The target is Adhesin HecA 20-residue repeat X2, from Burkholderiaceae.

Target sequence: MTNDGLDHIGDRHLDSTVNASQFTISEGDLTNLLRSPNTVSTPVSRTIQSGGSINYVREVNAGQVIGTDKFNNYQPTSTMTVITDKYGNLVTAFPGKLK

Starting nanobody, numbered sequentially rather than by an antibody scheme: EVQLVESGGGLVQPGGSLTLSCAASGFTISFEIMAWYRQAPGKKRELVAGIDIDGETKYADSVKGRFTISRDNAKNSVYLQMNSLRAEDTAVYYCAAMPHVVMRGKPRPVYWGQGTLVTVSS

Here is the predicted structure of the unmutated complex.
Amino acid sequence: MTNDGLDHIGDRHLDSTVNASQFTISEGDLTNLLRSPNTVSTPVSRTIQSGGSINYVREVNAGQVIGTDKFNNYQPTSTMTVITDKYGNLVTAFPGKLK
Amino acid sequence: EVQLVESGGGLVQPGGSLTLSCAASGFTISFEIMAWYRQAPGKKRELVAGIDIDGETKYADSVKGRFTISRDNAKNSVYLQMNSLRAEDTAVYYCAAMPHVVMRGKPRPVYWGQGTLVTVSS
């Protein structure tokens, strides 16, 4: 688990709301989006090596703004990257494209 | 269990070099922002270097040109190459992992290592 006591008061650089992309939809809406036919039918755009395994990348057009993209100056985006393992389990998802 | 374990610290002369390593277990670093922080006695912890999931790097002004952060996602490890070391680089160095993405209104914790001491002394 985290060792938050080392840096919990003064380190604004690692405040996740400042230094990260952010989903701006609810957790429930994100869950529905991830299971949606639009998401599951999006073709894999590429594969990547991650921690000794292969992951599959989908760049999903969500049809609505779903968050802010750190790699595009925190601009709103309707594109979502979805990463799955070879068994189809969700590894992660985030707003924007994986560059 | 999530762990970050730093190694490579030690005593080094001014002008010398060290390589710090950070091995992660219990999670993959591939989709985390990885960073090195340092804390000298009596000072607050400061960012030294960070590297995002696409490989984009950021450095504190005091270390630019001397330090290089890198990641090896296949080995689940992050490194800090420190060159041209100075006395003011003396500190405990911490590896950190923070999420690349968060849910609105739901802050996510940063994972920290236990630290490795670097002493730069004549």

All structures and outcomes here are computed, so every statement about binding rests on a prediction and not on a measurement.

The first mutant puts serine in place of Phe31, in the binder's CDR1, and ranks far worse than the starting design. The phenylalanine ring lies against target Ile48, Ile83, Val91 and Thr92, a largely nonpolar patch of strand residues. With serine, no reliable binding arrangement emerges, probably because a small polar side chain cannot cover that patch. Phe31 stays.

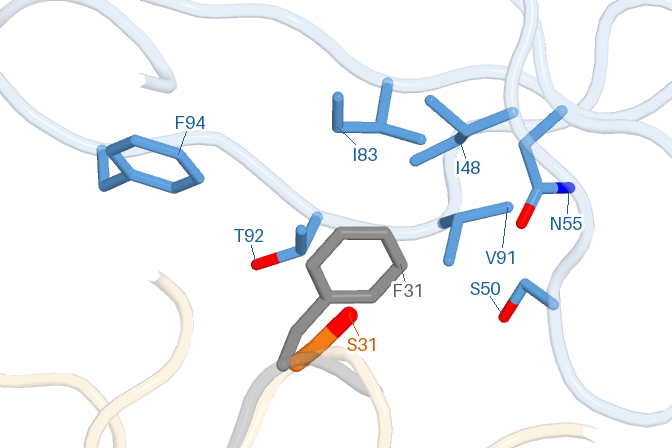
Serine (orange) in place of Phe31 (gray), laid onto the earlier pose, with target residues in blue, including Ile48, Ile83, Val91 and Thr92. These views use one predicted model apiece and draw its polar contacts as dashes; the text follows the consensus of the predictions, so the two can differ.

Phenylalanine in place of Glu56, in CDR2, gives a poorer predicted binder. The glutamate has no consistent partner on the target, and the mutant cannot be placed with confidence, so the contacts do not explain the loss. The substitution is dropped.

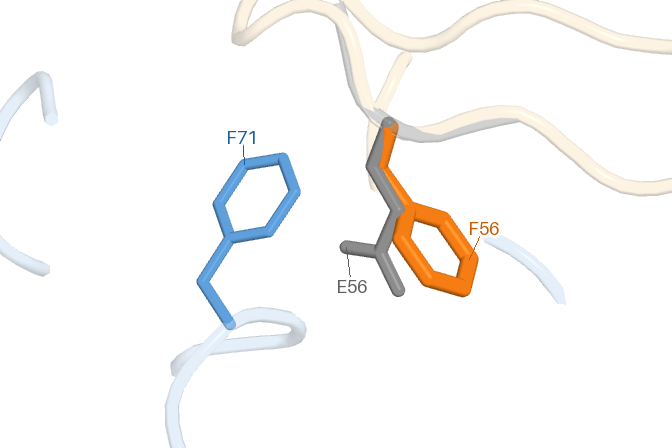
Phenylalanine in place of Glu56, laid onto the earlier pose, with target Phe71.

Serine in place of Lys58, also in CDR2, ranks better. The lysine makes no lasting contact, and the serine only grazes target Val18, but the binder shifts and its Met103 gains a backbone hydrogen bond to target Gln22. Removing a long, charged side chain may let the binder settle differently. This mutant becomes the best design so far.

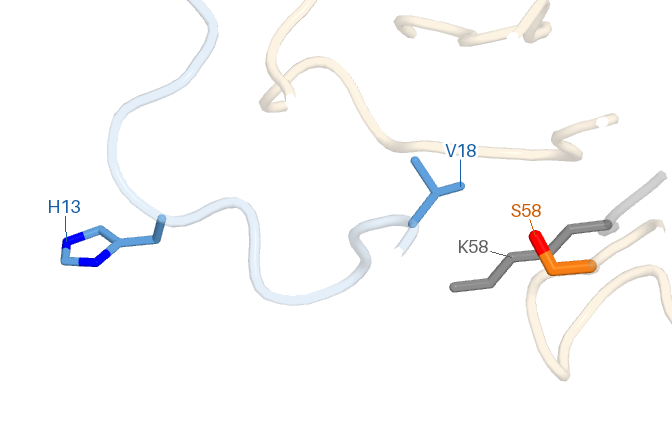
Serine in place of Lys58, with target His13 and Val18.

Isoleucine in place of Val110, in CDR3, is predicted to be harmless, ranking about level with the best design so far. Neither residue engages the target steadily, so the extra carbon seems to have nothing to bury against. Val110 is retained.

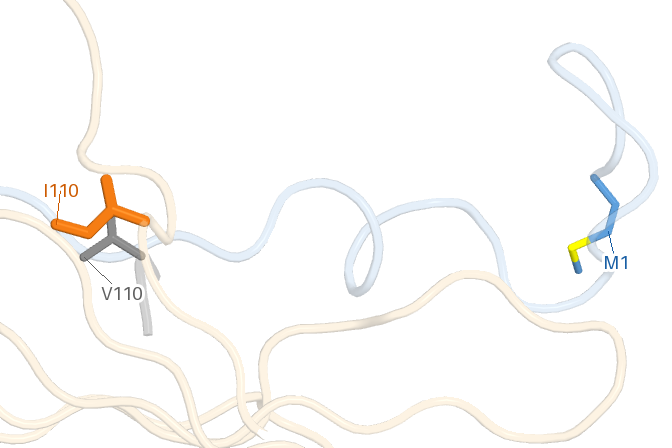
Isoleucine in place of Val110, with target Met1.

With methionine in place of Tyr111, next along CDR3, the modelled interaction is essentially unchanged. Neither the ring nor the flexible thioether holds a target contact. Binder His100 picks up packing against target Thr92 without evident benefit, and the substitution is not kept.

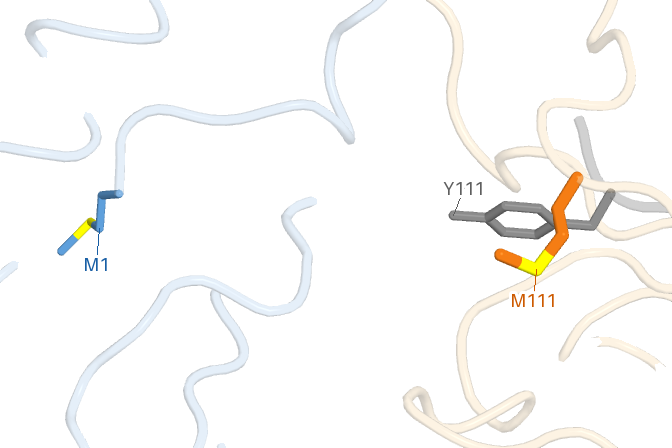
Methionine in place of Tyr111, with target Met1.

Phenylalanine in place of Pro107, in CDR3, is predicted to be harmful. Proline rests on target Val18, Asn19 and Ala20, whereas phenylalanine meets His13 and Leu14 in a shifted pose. Binder Met103 trades its backbone hydrogen bond to target Gln22 for packing on Leu30, and binder Lys106 trades a hydrogen bond to target Asn19 for a salt bridge with Glu27. The compact, rigid proline may suit this part of the loop better, and it stays.

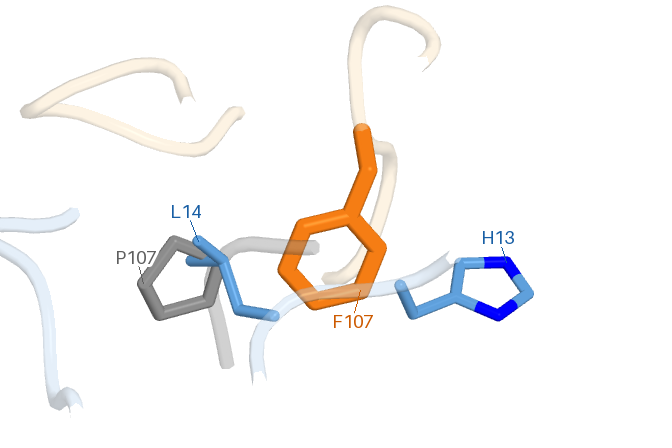
Phenylalanine in place of Pro107, with target His13 and Leu14 and the old binder laid onto the new pose.

Threonine in place of Arg104, in CDR3, ranks about the same as the best design so far. Both residues merely brush target Gln22, which suggests that arginine's length and charge contribute little in this pose. The substitution is not carried forward.

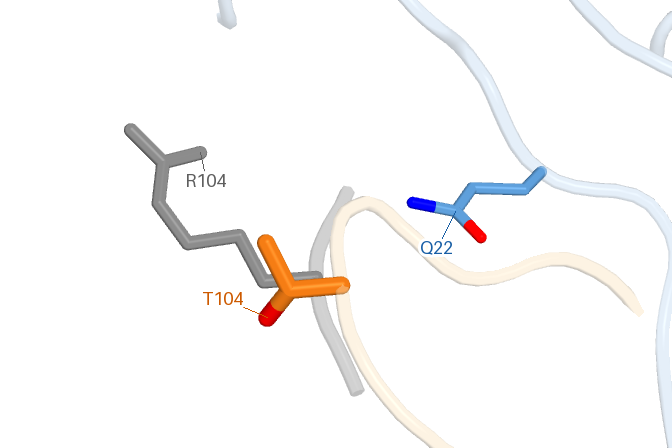
Threonine in place of Arg104, with target Gln22.

Proline in place of Arg104 gives a better predicted binder. Where arginine only skims target Gln22, proline nestles against Phe23 and Thr24, and the pose moves. Binder Ser58 gains a hydrogen bond to target Thr17, binder Met103 reaches target Leu30, and binder Lys106 forms a salt bridge with target Glu27. In exchange, Met103 and Lys106 give up their hydrogen bonds to target Gln22 and Asn19, and binder Pro107 leaves target Ala20. Proline's ring restricts the backbone and may hold CDR3 in a shape that fits the target loop. The best design so far now carries Ser58 and Pro104.

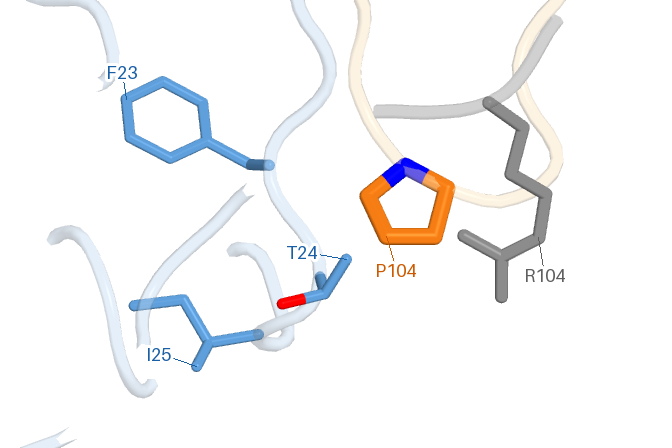
Proline in place of Arg104, with target Phe23, Thr24 and Ile25 and the old binder laid onto the new pose.

Histidine in place of Val101, in CDR3, makes little difference to the modelled interaction. Valine sits among target Ser21, Gln22, Phe23, Phe94 and Pro95. Histidine keeps the contacts with Phe23 and Phe94 and adds a hydrogen bond to the backbone of target Ala93, while binder Ser30 loses its hydrogen bond to target Ser50. Gains and losses appear to cancel, and Val101 remains.

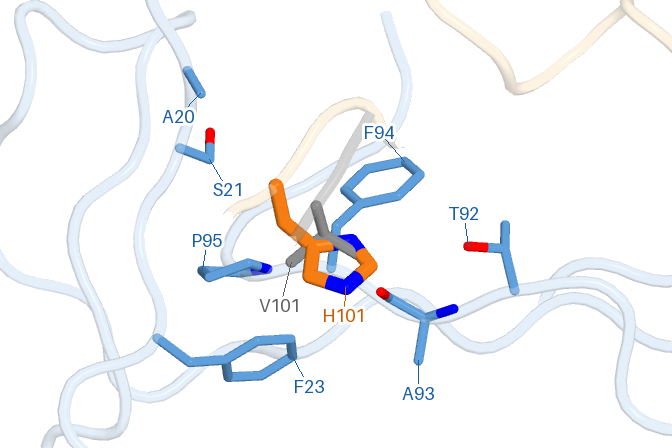
Histidine in place of Val101, with target residues including Phe23, Ala93 and Phe94.

Isoleucine in place of Val101 ranks far worse. Of valine's target partners it keeps only Ser21 and Phe94. Elsewhere, binder Leu47 and Met98 come away from target Val18, and binder Ile53 from target Phe94. Since the larger histidine is tolerated, size alone is an unlikely cause; isoleucine's longer branched shape may fit badly where a flat ring can slip in. The mutant is set aside.

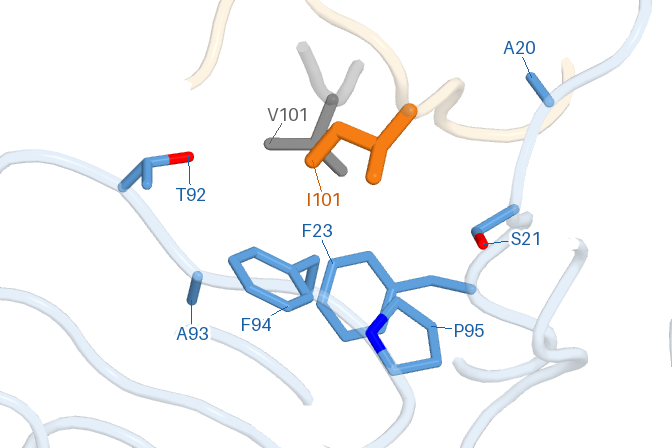
Isoleucine in place of Val101, with target residues including Ser21, Phe23, Phe94 and Pro95.

With glutamine in place of Asp54, in CDR2, the modelled interaction gets stronger. Both side chains lie against target Phe71, but glutamine also reaches target Lys99. The gain comes despite removing a negative charge near a lysine, so extra length, or a neutral group beside the aromatic ring, may be what counts. Gln54 joins Ser58 and Pro104 in the best design so far.

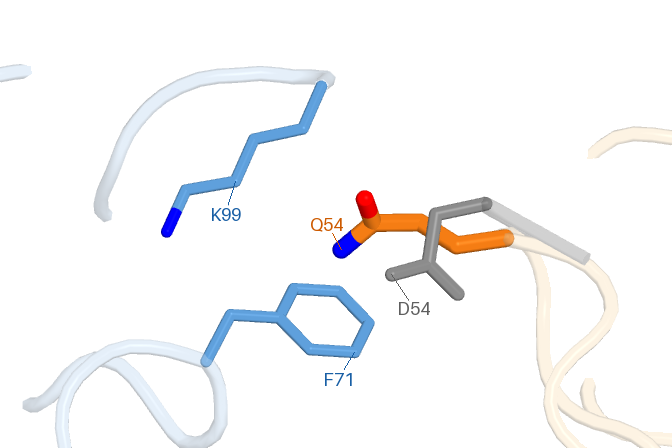
Glutamine in place of Asp54, with target Phe71 and Lys99.

Methionine in place of Pro104 gives a much poorer predicted binder. Proline's packing on target Phe23 and Thr24 gives way to a glancing contact with Gln22. Binder Met103 leaves target Leu30 and regains its backbone hydrogen bond to Gln22, and binder Arg108 loses its hydrogen bond to the backbone of target Val18. New contacts from binder Ala74 and Asn76 to target Gly51 do not compensate. Arginine, threonine and methionine all miss the packing that proline achieves, pointing to its ring shape more than to hydrophobicity. Pro104 stays.

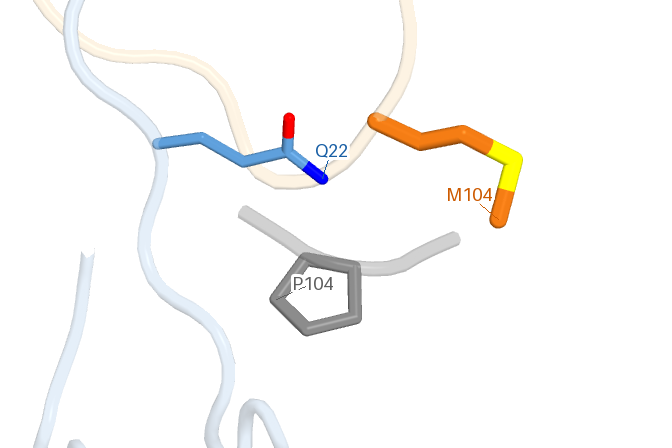
Methionine in place of Pro104, with target Gln22 and the old binder laid onto the new pose.

Asparagine in place of Phe31, in CDR1, is predicted to be very harmful. It keeps target Thr92 but loses Ile48, Ile83 and Val91, the pose shifts, and binder Met98 parts from target Val18. As with serine, a smaller polar residue seems unable to replace the ring on this hydrophobic surface. Phe31 is kept.

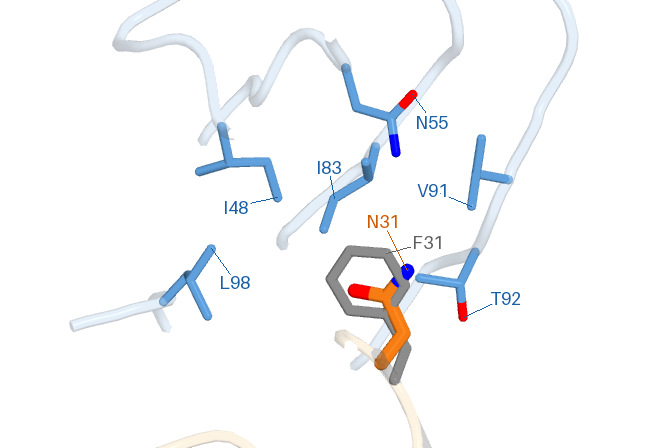
Asparagine in place of Phe31, with target residues including Ile48, Ile83, Val91 and Thr92.

With isoleucine in place of the binder's Gly50, in CDR2, the modelled interaction gets much weaker. Glycine lightly touches target Thr17 and Val18; isoleucine packs against Val18, and the binder moves. Binder Tyr37 and Met98 gain contact with target Leu14, and binder His100 gains a hydrogen bond to target Ser21. However, binder Leu47 and Arg108 lose hold of target Val18, and binder Ser58 loses its hydrogen bond to target Thr17. Glycine probably leaves room for the target helix, and it is retained.

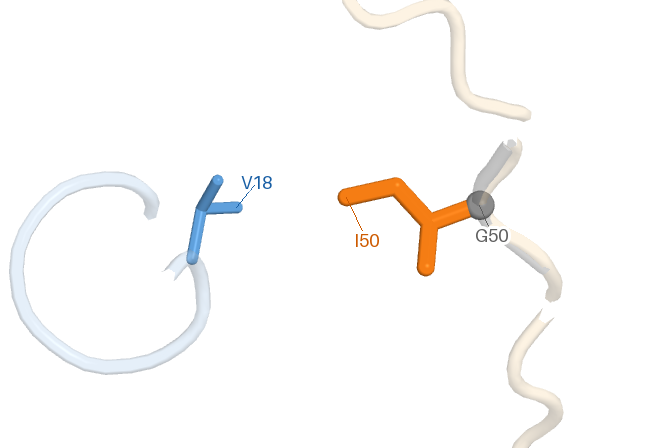
Isoleucine in place of Gly50, with target Val18 and the old binder laid onto the new pose.

Glutamine in place of Asp52, in CDR2, ranks far worse. Aspartate rests against target Phe71. Glutamine keeps that contact, adds target Lys70, and hydrogen bonds to the target backbone at Thr17 and Asn19. Binder Ser58 gains packing on target Thr17, and binder His100 a hydrogen bond to target Thr92. Yet His100 loses target Lys70 and Phe71, and binder Val101 loses target Gln22. The longer side chain may win its contacts by displacing CDR3, and the mutant is dropped.

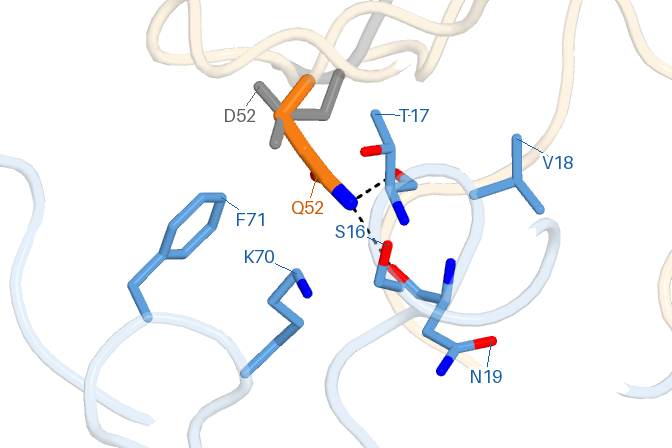
Glutamine in place of Asp52, with target residues including Thr17, Asn19, Lys70 and Phe71.

Phenylalanine in place of Met103, in CDR3, gives a poorer predicted binder. The ring keeps methionine's contacts with target Phe23, Glu27 and Leu30 and adds Ser26, while binder His100 gains packing on target Ser21. These contacts do not account for the decline, though a flexible chain may fit beside this helix more easily than a rigid ring. Met103 remains.

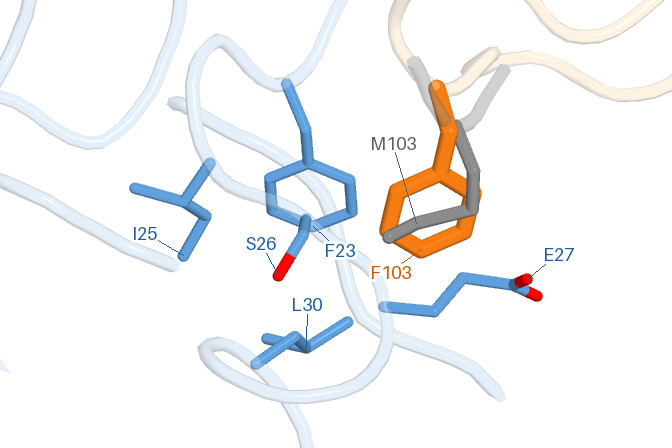
Phenylalanine in place of Met103, with target residues including Phe23, Ser26, Glu27 and Leu30.

Phenylalanine in place of Val102, in CDR3, is predicted to be strongly harmful. Both residues lie against target Ala20 and Gln22 and form backbone-to-backbone hydrogen bonds with Ser21 and Phe23. Binder Met103 gains target Ser26 and binder Pro104 loses target Thr24, modest changes that hardly explain so large a drop. Valine's preference for an extended backbone may support the strand-like pairing. Val102 is kept.

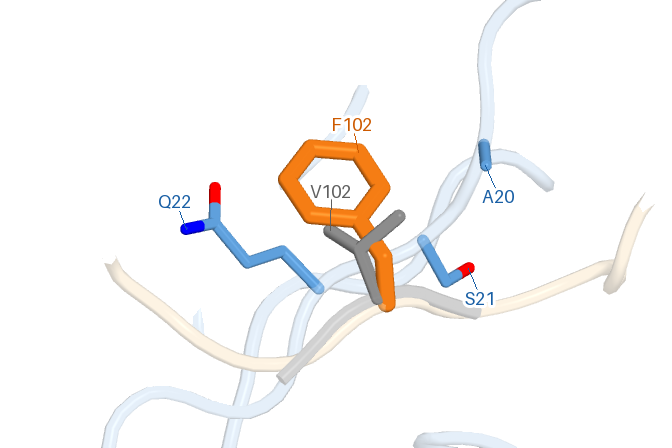
Phenylalanine in place of Val102, with target Ala20, Ser21 and Gln22.

The best design overall has glutamine in place of Asp54, serine in place of Lys58 and proline in place of Arg104. It ranks far better than the starting nanobody, and its interface is predicted with moderate confidence.

Final sequence: EVQLVESGGGLVQPGGSLTLSCAASGFTISFEIMAWYRQAPGKKRELVAGIDIQGETSYADSVKGRFTISRDNAKNSVYLQMNSLRAEDTAVYYCAAMPHVVMPGKPRPVYWGQGTLVTVSS

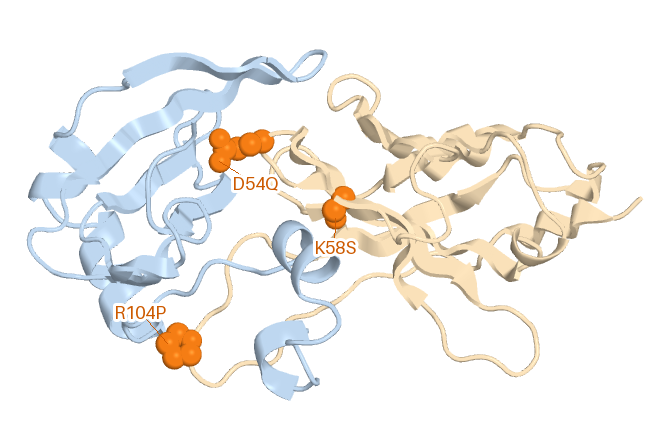
The whole final complex, with the target in pale blue, the binder in pale orange and the side chains that differ from the start as orange spheres.

Against this target, the predictions favor a CDR3 that pairs backbone to backbone with the target loop at Ser21 and Phe23, through binder His100 and Val102. Around that pairing they favor valine at binder position 101, with histidine tolerated, facing target Phe23 and Phe94. They also favor a flexible methionine at 103 and a rigid proline at 104, in a pose where binder Lys106 meets target Glu27.

In CDR1, the predictions favor a large hydrophobic ring at position 31, covering target Ile48, Ile83 and Val91. In CDR2, they favor glycine at 50 and serine at 58 beside target Thr17 and Val18, and a short aspartate at 52 with a longer, neutral glutamine at 54 against target Phe71.

They disfavor small polar residues at binder position 31, isoleucine at 50 or 101, glutamine at 52, loss of the proline at 104, and phenylalanine at 56, 102, 103 or 107. The substitutions tried at 110 and 111 make little difference. Several larger side chains add contacts yet rank worse, so added bulk is best judged by what it does to the fit of the whole interface.